# Mutating a nanobody against a cyanobacterial metal-binding protein

The target is a metal-binding protein from cyanobacteria (Cyanophyceae), and the sequence used here may be just one domain of it. The site is a patch of helices and loops that mixes charged side chains with histidines and nonpolar residues.

Target sequence: MSKHILFICKSCNAKSEQEHTSDPSDGTKLLNQLQILHQTWPHQADLEIREVGCLWTCSSPCAVAFSAPDKATYLFTQVPATESAKALLKFGEHYLASNDGTIPWKHFPEALQSASIAKIPSV

The binder is a 114-residue nanobody, numbered sequentially along its chain rather than by an antibody scheme.

Starting design: DVQLQESGGGLVQAGGSLRLSCAASGSIDDLLSIGWWRQAPGKEREFVARIYGLSNIRLADSVKGRFTISIDSAENTLALQMNRLKPEDTAVYYCFATDDDYYWGQGTQVTVSS

Predicted complex (target, then binder):
């Protein structure tokens, strides 16, 4: 059973909610793209995508976090809602391969390098 | 670009053993993961076993306790030791590896007769 999780805030949105009464939020757009790619992803069983209501970073959409037992946690904010899903799964491959969650900067996909990144050490 | 070549398939009676090998054209140490998938006739390809980062092993529940996956760094090969084989293990076995891209071998046939 996999304990590796990619958390994603579904409700975060860069624009006013009133402008998008019928449109999906930025978080929902990203979640949908992730779910499509994850369905055929060879590592699907090893990394769970889990939606959450809030990561306490709603002013900095989109927000995602990678976490696993005994590994560092990575929080990404300001992740572009479009064209980031493939990069997130590529980072997930490196996260799965890392013993303690440490990932060298050279392995961060370019699409994620514009995001704000926090690394929280494992306990 | 990585090329993968499987070998070691064949016909074996139920309860028997086989050892599959996968030779890689580049160093296995440079891959994010390498492993085995299989496809039985009329079924979809399914995961069998995988090593992440040369040490983190994942096995499908259906093969736990019977199959062992390992890397021979000196020969630059991946191995799958298959023990206590069942007719249900009959399939084409594919080597699969990842780095920035995904790579599949051509497959090797394993047939387990009852």
């Amino acid at each position: 059973m996999s304990k590796h999780i990619l958390f994603i805030c579904k409700s975060c949105n860069a624009k006013s909610e009133q402008e998008h009464t019928s449109d999906p939020s930025d978080g929902t757009k990203l979640l949908n793209q992730l779910q499509i790619l994850h369905q055929t992803w060879p590592h699907q069983a090893d990394l769970e995508i889990r939606e959450v209501g809030c990561l306490w970073t709603c002013s900095s959409p989109c927000a995602v976090a990678f976490s696993a037992p005994d590994k560092a946690t990575y929080l990404f904010t300001q992740v572009p809602a479009t064209e980031s899903a493939k990069a997130l799964l590529k980072f997930g491959e490196h996260y799965l391969a890392s013993n303690d969650g440490t990932i060298p900067w050279k392995h961060f996909p370019e699409a994620l390098q514009s995001a704000s990144i926090a690394k929280i050490p494992s306990v | 670009d990585v090329q993968l070549q499987e070998s070691g398939g064949g016909l074996v009676q139920a309860g028997g053993s086989l050892r599959l090998s996968c030779a890689a054209s580049g160093s296995i140490d440079d891959l994010l993961s390498i492993g085995w998938w299989r496809q039985a006739p009329g079924k979809e390809r399914e995961f069998v076993a995988r090593i992440y980062g040369l040490s983190n092993i994942r096995l499908a529940d259906s093969v736990k306790g019977r199959f062992t996956i390992s890397i021979d760094s000196a020969e630059n090969t991946l191995a799958l030791q298959m023990n206590r084989l069942k007719p249900e293990d009959t399939a084409v076995y594919y080597c699969f590896a990842t780095d920035d891209d995904y790579y599949w071998g051509q497959g090797t046939q394993v047939t387990v007769s009852s």

Every structure and outcome here was computed, and none was measured.

In the starting model, the binder's CDR2 met target H43 and D46, its CDR3 reached W41, P42, K90 and E93, and its CDR1 rested on H94. Each variant was made from the running best and compared with it.

## G53Y

Binder G53, in CDR2, only grazed target A97. The tyrosine variant came out behind in the prediction and could not be placed confidently on the target. There may be too little room here for a ring, or the loop may need glycine's flexibility.

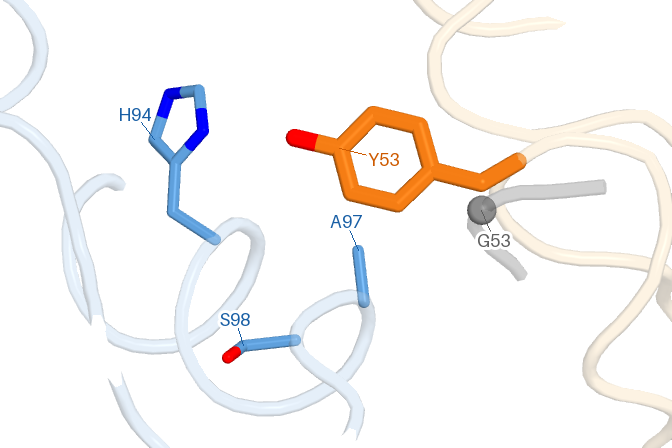
G53Y near target H94, A97 and S98, with the old side chain in gray, the new one in orange and target residues in blue. Each close-up shows one of several predicted models, with close polar atoms joined by dashes; the description keeps to bonds found in a majority of the models.

## R58K

R58, also in the binder's CDR2, lay against target D46 and formed a salt bridge with it. Lysine fell behind in the prediction, with no reliable pose. The positive charge was preserved, so arginine's longer reach or broad, flat tip may have mattered.

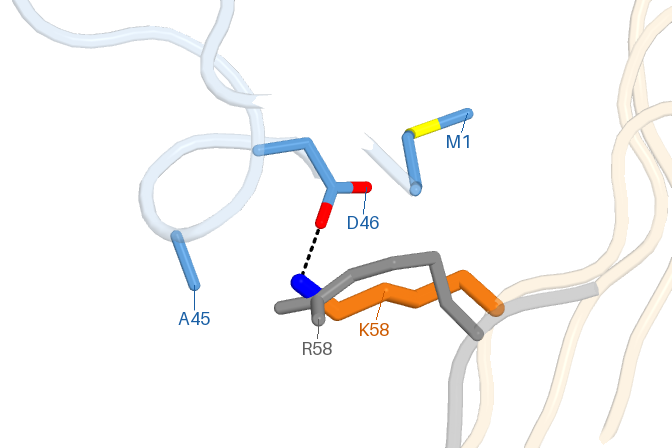
R58K with target M1, A45 and D46.

## R58E

This mutation reversed the charge of the same binder arginine that paired with target D46. The prediction put it behind the starting design and left its docking uncertain. An acid facing D46 would be expected to repel it, although the lysine result suggests that charge is only part of the story.

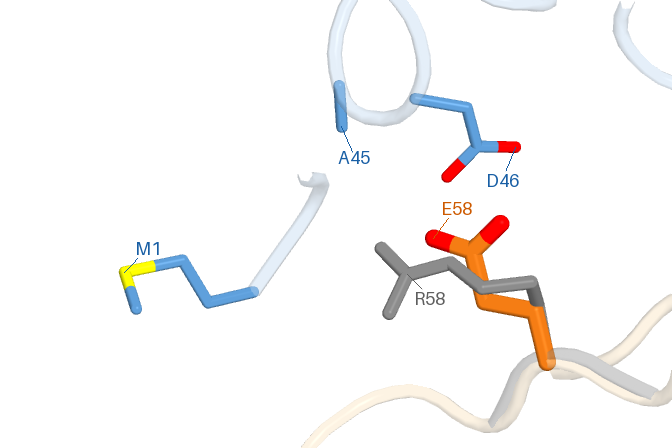
R58E laid onto the earlier design's pose, with target M1, A45 and D46.

## Y52F

Binder Y52, in CDR2, hydrogen-bonded to target H43 and D46 while packing against both, as well as L96 and A97. With phenylalanine, the design came out behind, and no dependable complex emerged. Only the hydroxyl had been removed, which points to its hydrogen bonds as the likely loss.

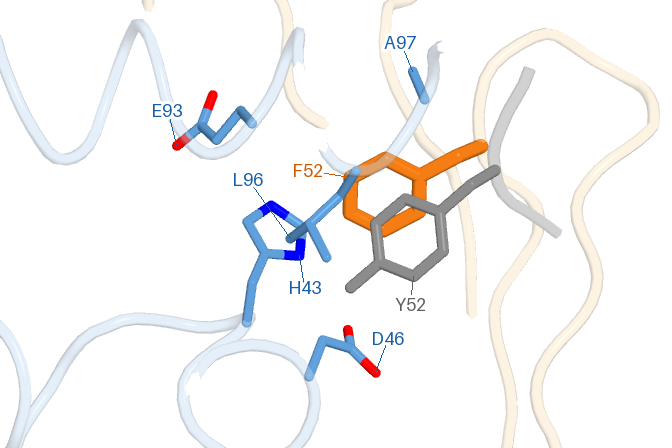
Y52F among target H43, D46, E93, L96 and A97.

## R50F

In CDR2, binder R50 hydrogen-bonded to the backbone of target P42, leaned on H43 and made a salt bridge with D46. The phenylalanine variant trailed in the prediction and lacked a trustworthy pose. A nonpolar ring can neither donate a hydrogen bond nor balance an acid, so it probably left these partners unsatisfied.

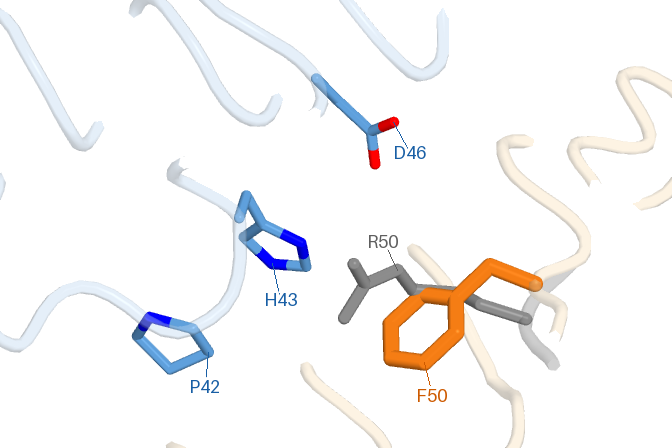
R50F beside target P42, H43 and D46.

## T98F

Binder T98, in CDR3, brushed target H43 and E93. Phenylalanine came out behind here too, its placement on the target unresolved. A bulky ring may have crowded this polar spot, since light contact need not mean spare room.

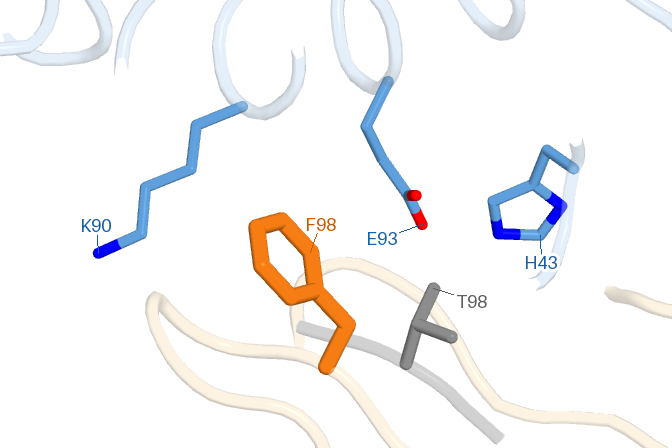
T98F with target H43, K90 and E93.

## D101E

D101, in the binder's CDR3, made only glancing contact with target K90. Lengthening it to glutamate came out about level in the prediction. E101 held no steady contact with the target, while binder L32 gained packing on target A97 and binder R50 a hydrogen bond to H43. Those additions brought no clear benefit, and the starting design remained the running best.

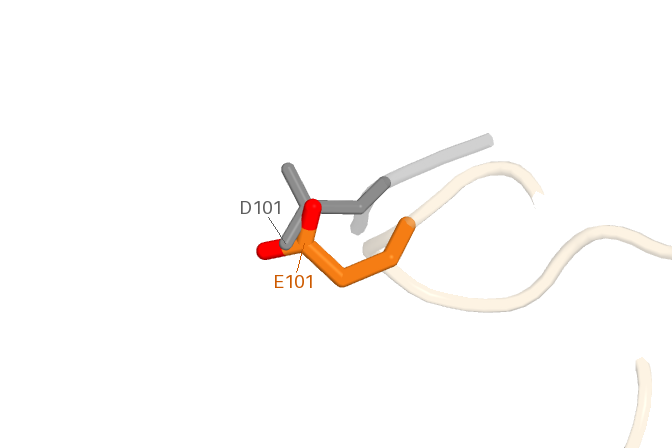
D101E, with no target residue close enough to be drawn.

## D99E

Binder D99, in CDR3, hydrogen-bonded to target K90 through its backbone. The glutamate variant came out far ahead in the prediction and became the running best.

E99 kept that backbone bond and added no contact of its own. Elsewhere, binder L32 now packed on target E93 and A97, and binder R50 hydrogen-bonded to H43. The longer side chain may have helped the loop settle, but D101E produced much the same changes without a gain, so the contacts do not really explain the result.

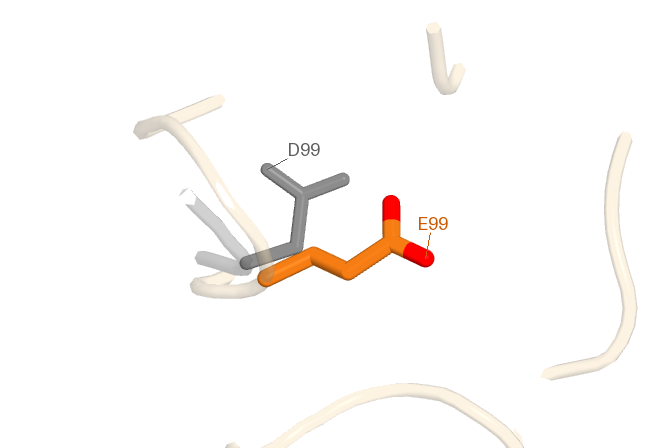
D99E, with no target residue near enough to show.

## Y102V

In the new running best, CDR3 residue Y102 hydrogen-bonded to target W41 and E93 and packed against P42 and E93. Valine landed far behind in the prediction, without a credible pose. It is too short to cover the same surface and has no hydroxyl, so it probably gave up both packing and polar bonds.

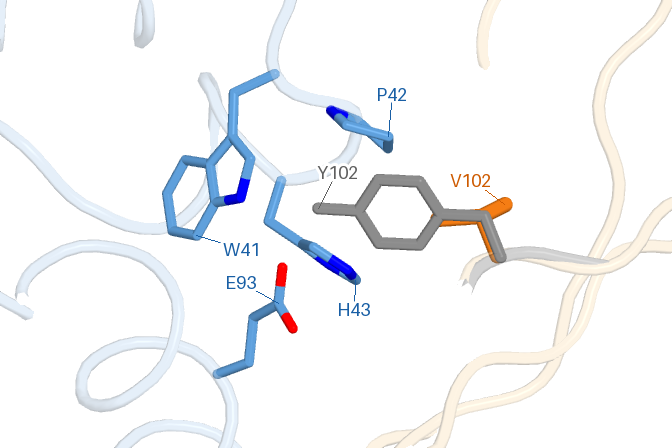
Y102V laid onto the earlier design's pose, with target W41, P42, H43 and E93.

## Y52F on the D99E background

Binder Y52 now packed on target M1, H43, D46 and L96, still hydrogen-bonding to H43 and D46. This time phenylalanine came out far behind, and again the docking was uncertain. Losing on both backgrounds strengthens the inference that the hydroxyl helps hold CDR2 in place.

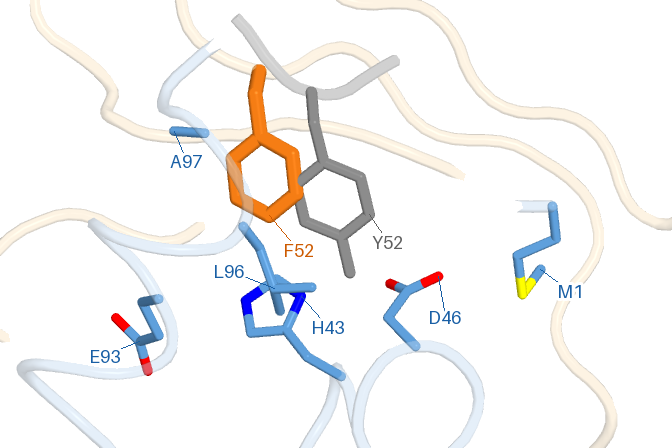
Y52F among target M1, H43, D46, E93, L96 and A97.

## R50Q/R58N

Both of these binder arginines formed salt bridges with target D46, and R50 also hydrogen-bonded to H43 and the P42 backbone. Replacing them with neutral amides left the design behind in the prediction.

Q50 hardly reached H43, whereas N58 packed on M1 and D46 and hydrogen-bonded to D46. Losing the positive charges around D46 is a plausible cause, though the cost cannot be divided between the two mutations.

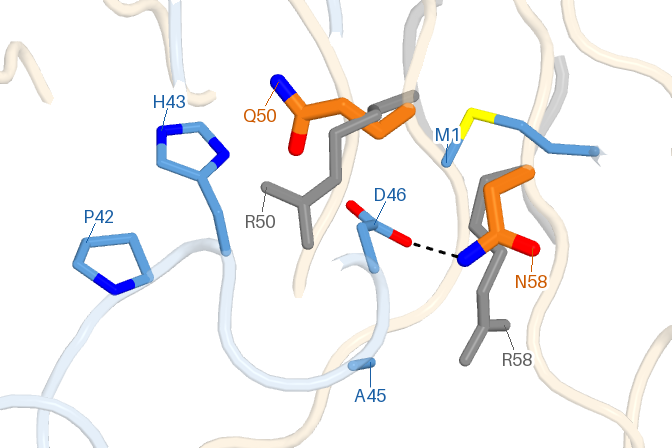
R50Q/R58N with target M1, P42, H43, A45 and D46.

## G53Y on the D99E background

Binder G53 still just skimmed target A97. The prediction placed tyrosine far behind the running best and could not settle on a pose. Whatever D99E had changed, it apparently had not made this part of CDR2 tolerant of a ring.

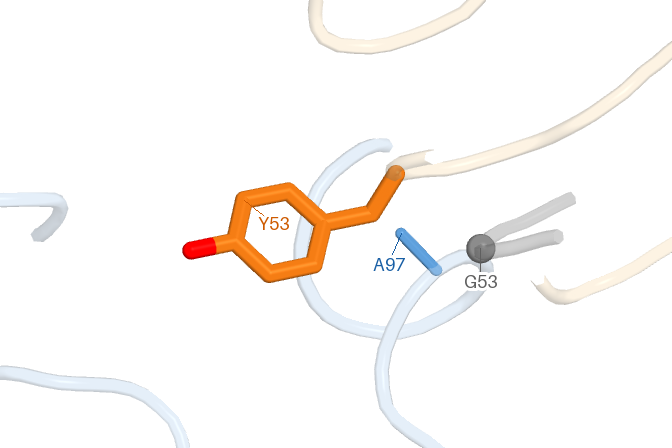
G53Y next to target A97.

## L32I/R50K

Binder L32, in CDR1, packed on target E93, H94 and A97, while R50 bonded to H43, D46 and the P42 backbone. The double mutant came out ahead in the prediction and became the running best, with E99 carried forward.

K50 preserved arginine's hydrogen bonds and salt bridge, consistent with this position needing a positively charged donor. I32 kept E93 and H94 but let go of A97, which binder Y52 picked up. Binder R58 gained packing on target M1, and binder D100 lost its backbone hydrogen bond to K90. The side chains may have fitted together better, but neither mutation was tested alone, so neither can take the credit.

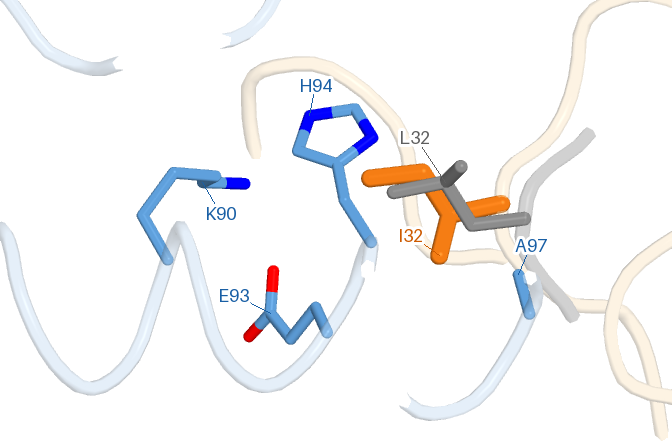
L32I with target K90, E93, H94 and A97.

## Y102I

Binder Y102 still bonded to target W41 and E93 and rested on P42 and E93. Isoleucine came out far behind, with no convincing placement. Together with valine, this suggests that a branched hydrocarbon cannot stand in for tyrosine, though it does not separate the ring's role from the hydroxyl's.

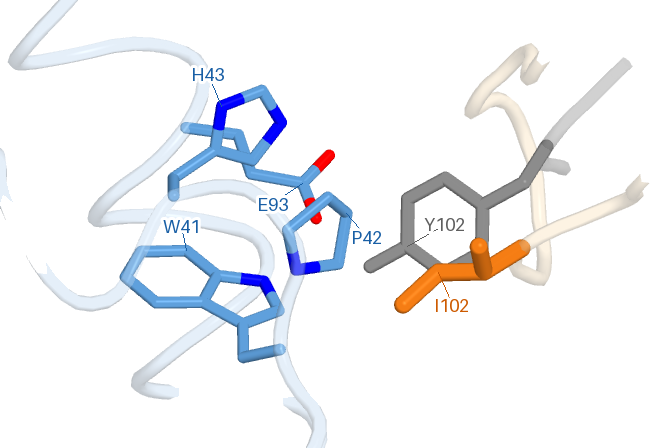
Y102I beside target W41, P42, H43 and E93.

## G53W/D100W

Binder G53 lightly touched target A97, and D100, in CDR3, lightly touched K90. With tryptophan at both positions, the design dropped far behind in the prediction and its pose was unreliable. The tyrosine variants make bulk at position 53 a suspect, but the effect of D100W alone is unknown.

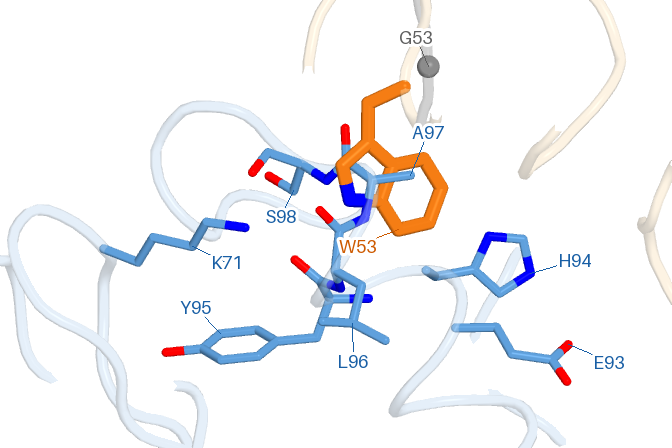
G53W laid onto the earlier design's pose, with target K71, E93, H94, Y95, L96, A97 and S98.

## E99D

This mutation restored aspartate at binder position 99, where glutamate's backbone bonded to target K90. It came out far behind in the prediction.

D99 retained the K90 bond. Binder T98 lost a hydrogen bond to target H43, and binder N56 gained one to the L96 backbone. Glutamate was thus favored on both backgrounds, perhaps through an indirect effect on the shape of CDR3.

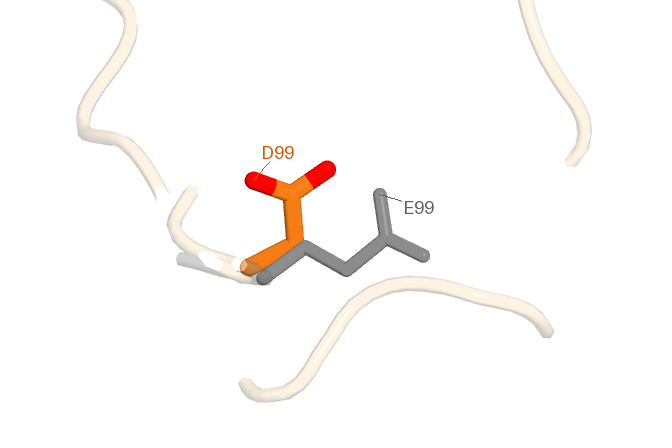
E99D, with no target residue within drawing range.

## The best design: L32I/R50K/D99E

The overall best carried these three conservative mutations. It came out far ahead of the start in the prediction, with a confidently modelled interface.

Final design: DVQLQESGGGLVQAGGSLRLSCAASGSIDDLISIGWWRQAPGKEREFVAKIYGLSNIRLADSVKGRFTISIDSAENTLALQMNRLKPEDTAVYYCFATEDDYYWGQGTQVTVSS

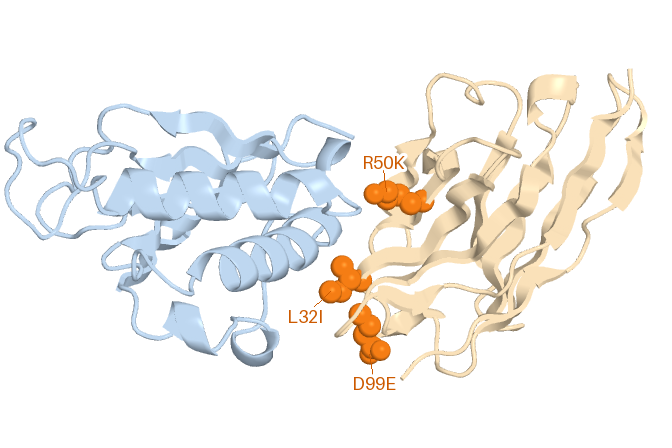
The whole final complex, with the target in pale blue, the binder in pale orange and the side chains that differ from the start as orange spheres.

## What this target wants

Around target P42, H43 and D46, the predictions favor a positively charged hydrogen-bond donor at binder position 50 and tyrosine, hydroxyl included, at 52. Arginine remained the choice at 58, although in the final model it packed on target M1 and its D46 salt bridge was no longer evident.

Across target W41, P42 and E93, they favor tyrosine at binder 102, while binder W37 and F96, neither of them varied, also packed on P42. The best design placed a small polar threonine at 98 against H43 and E93, and an aliphatic side chain at 32 against E93 and H94. Glutamate was clearly preferred to aspartate at 99, even though its bond to K90 came from the backbone.

The predictions argue against large rings at binder 53 or 98, branched hydrocarbons at 102, and removing the positive charge that faces target D46.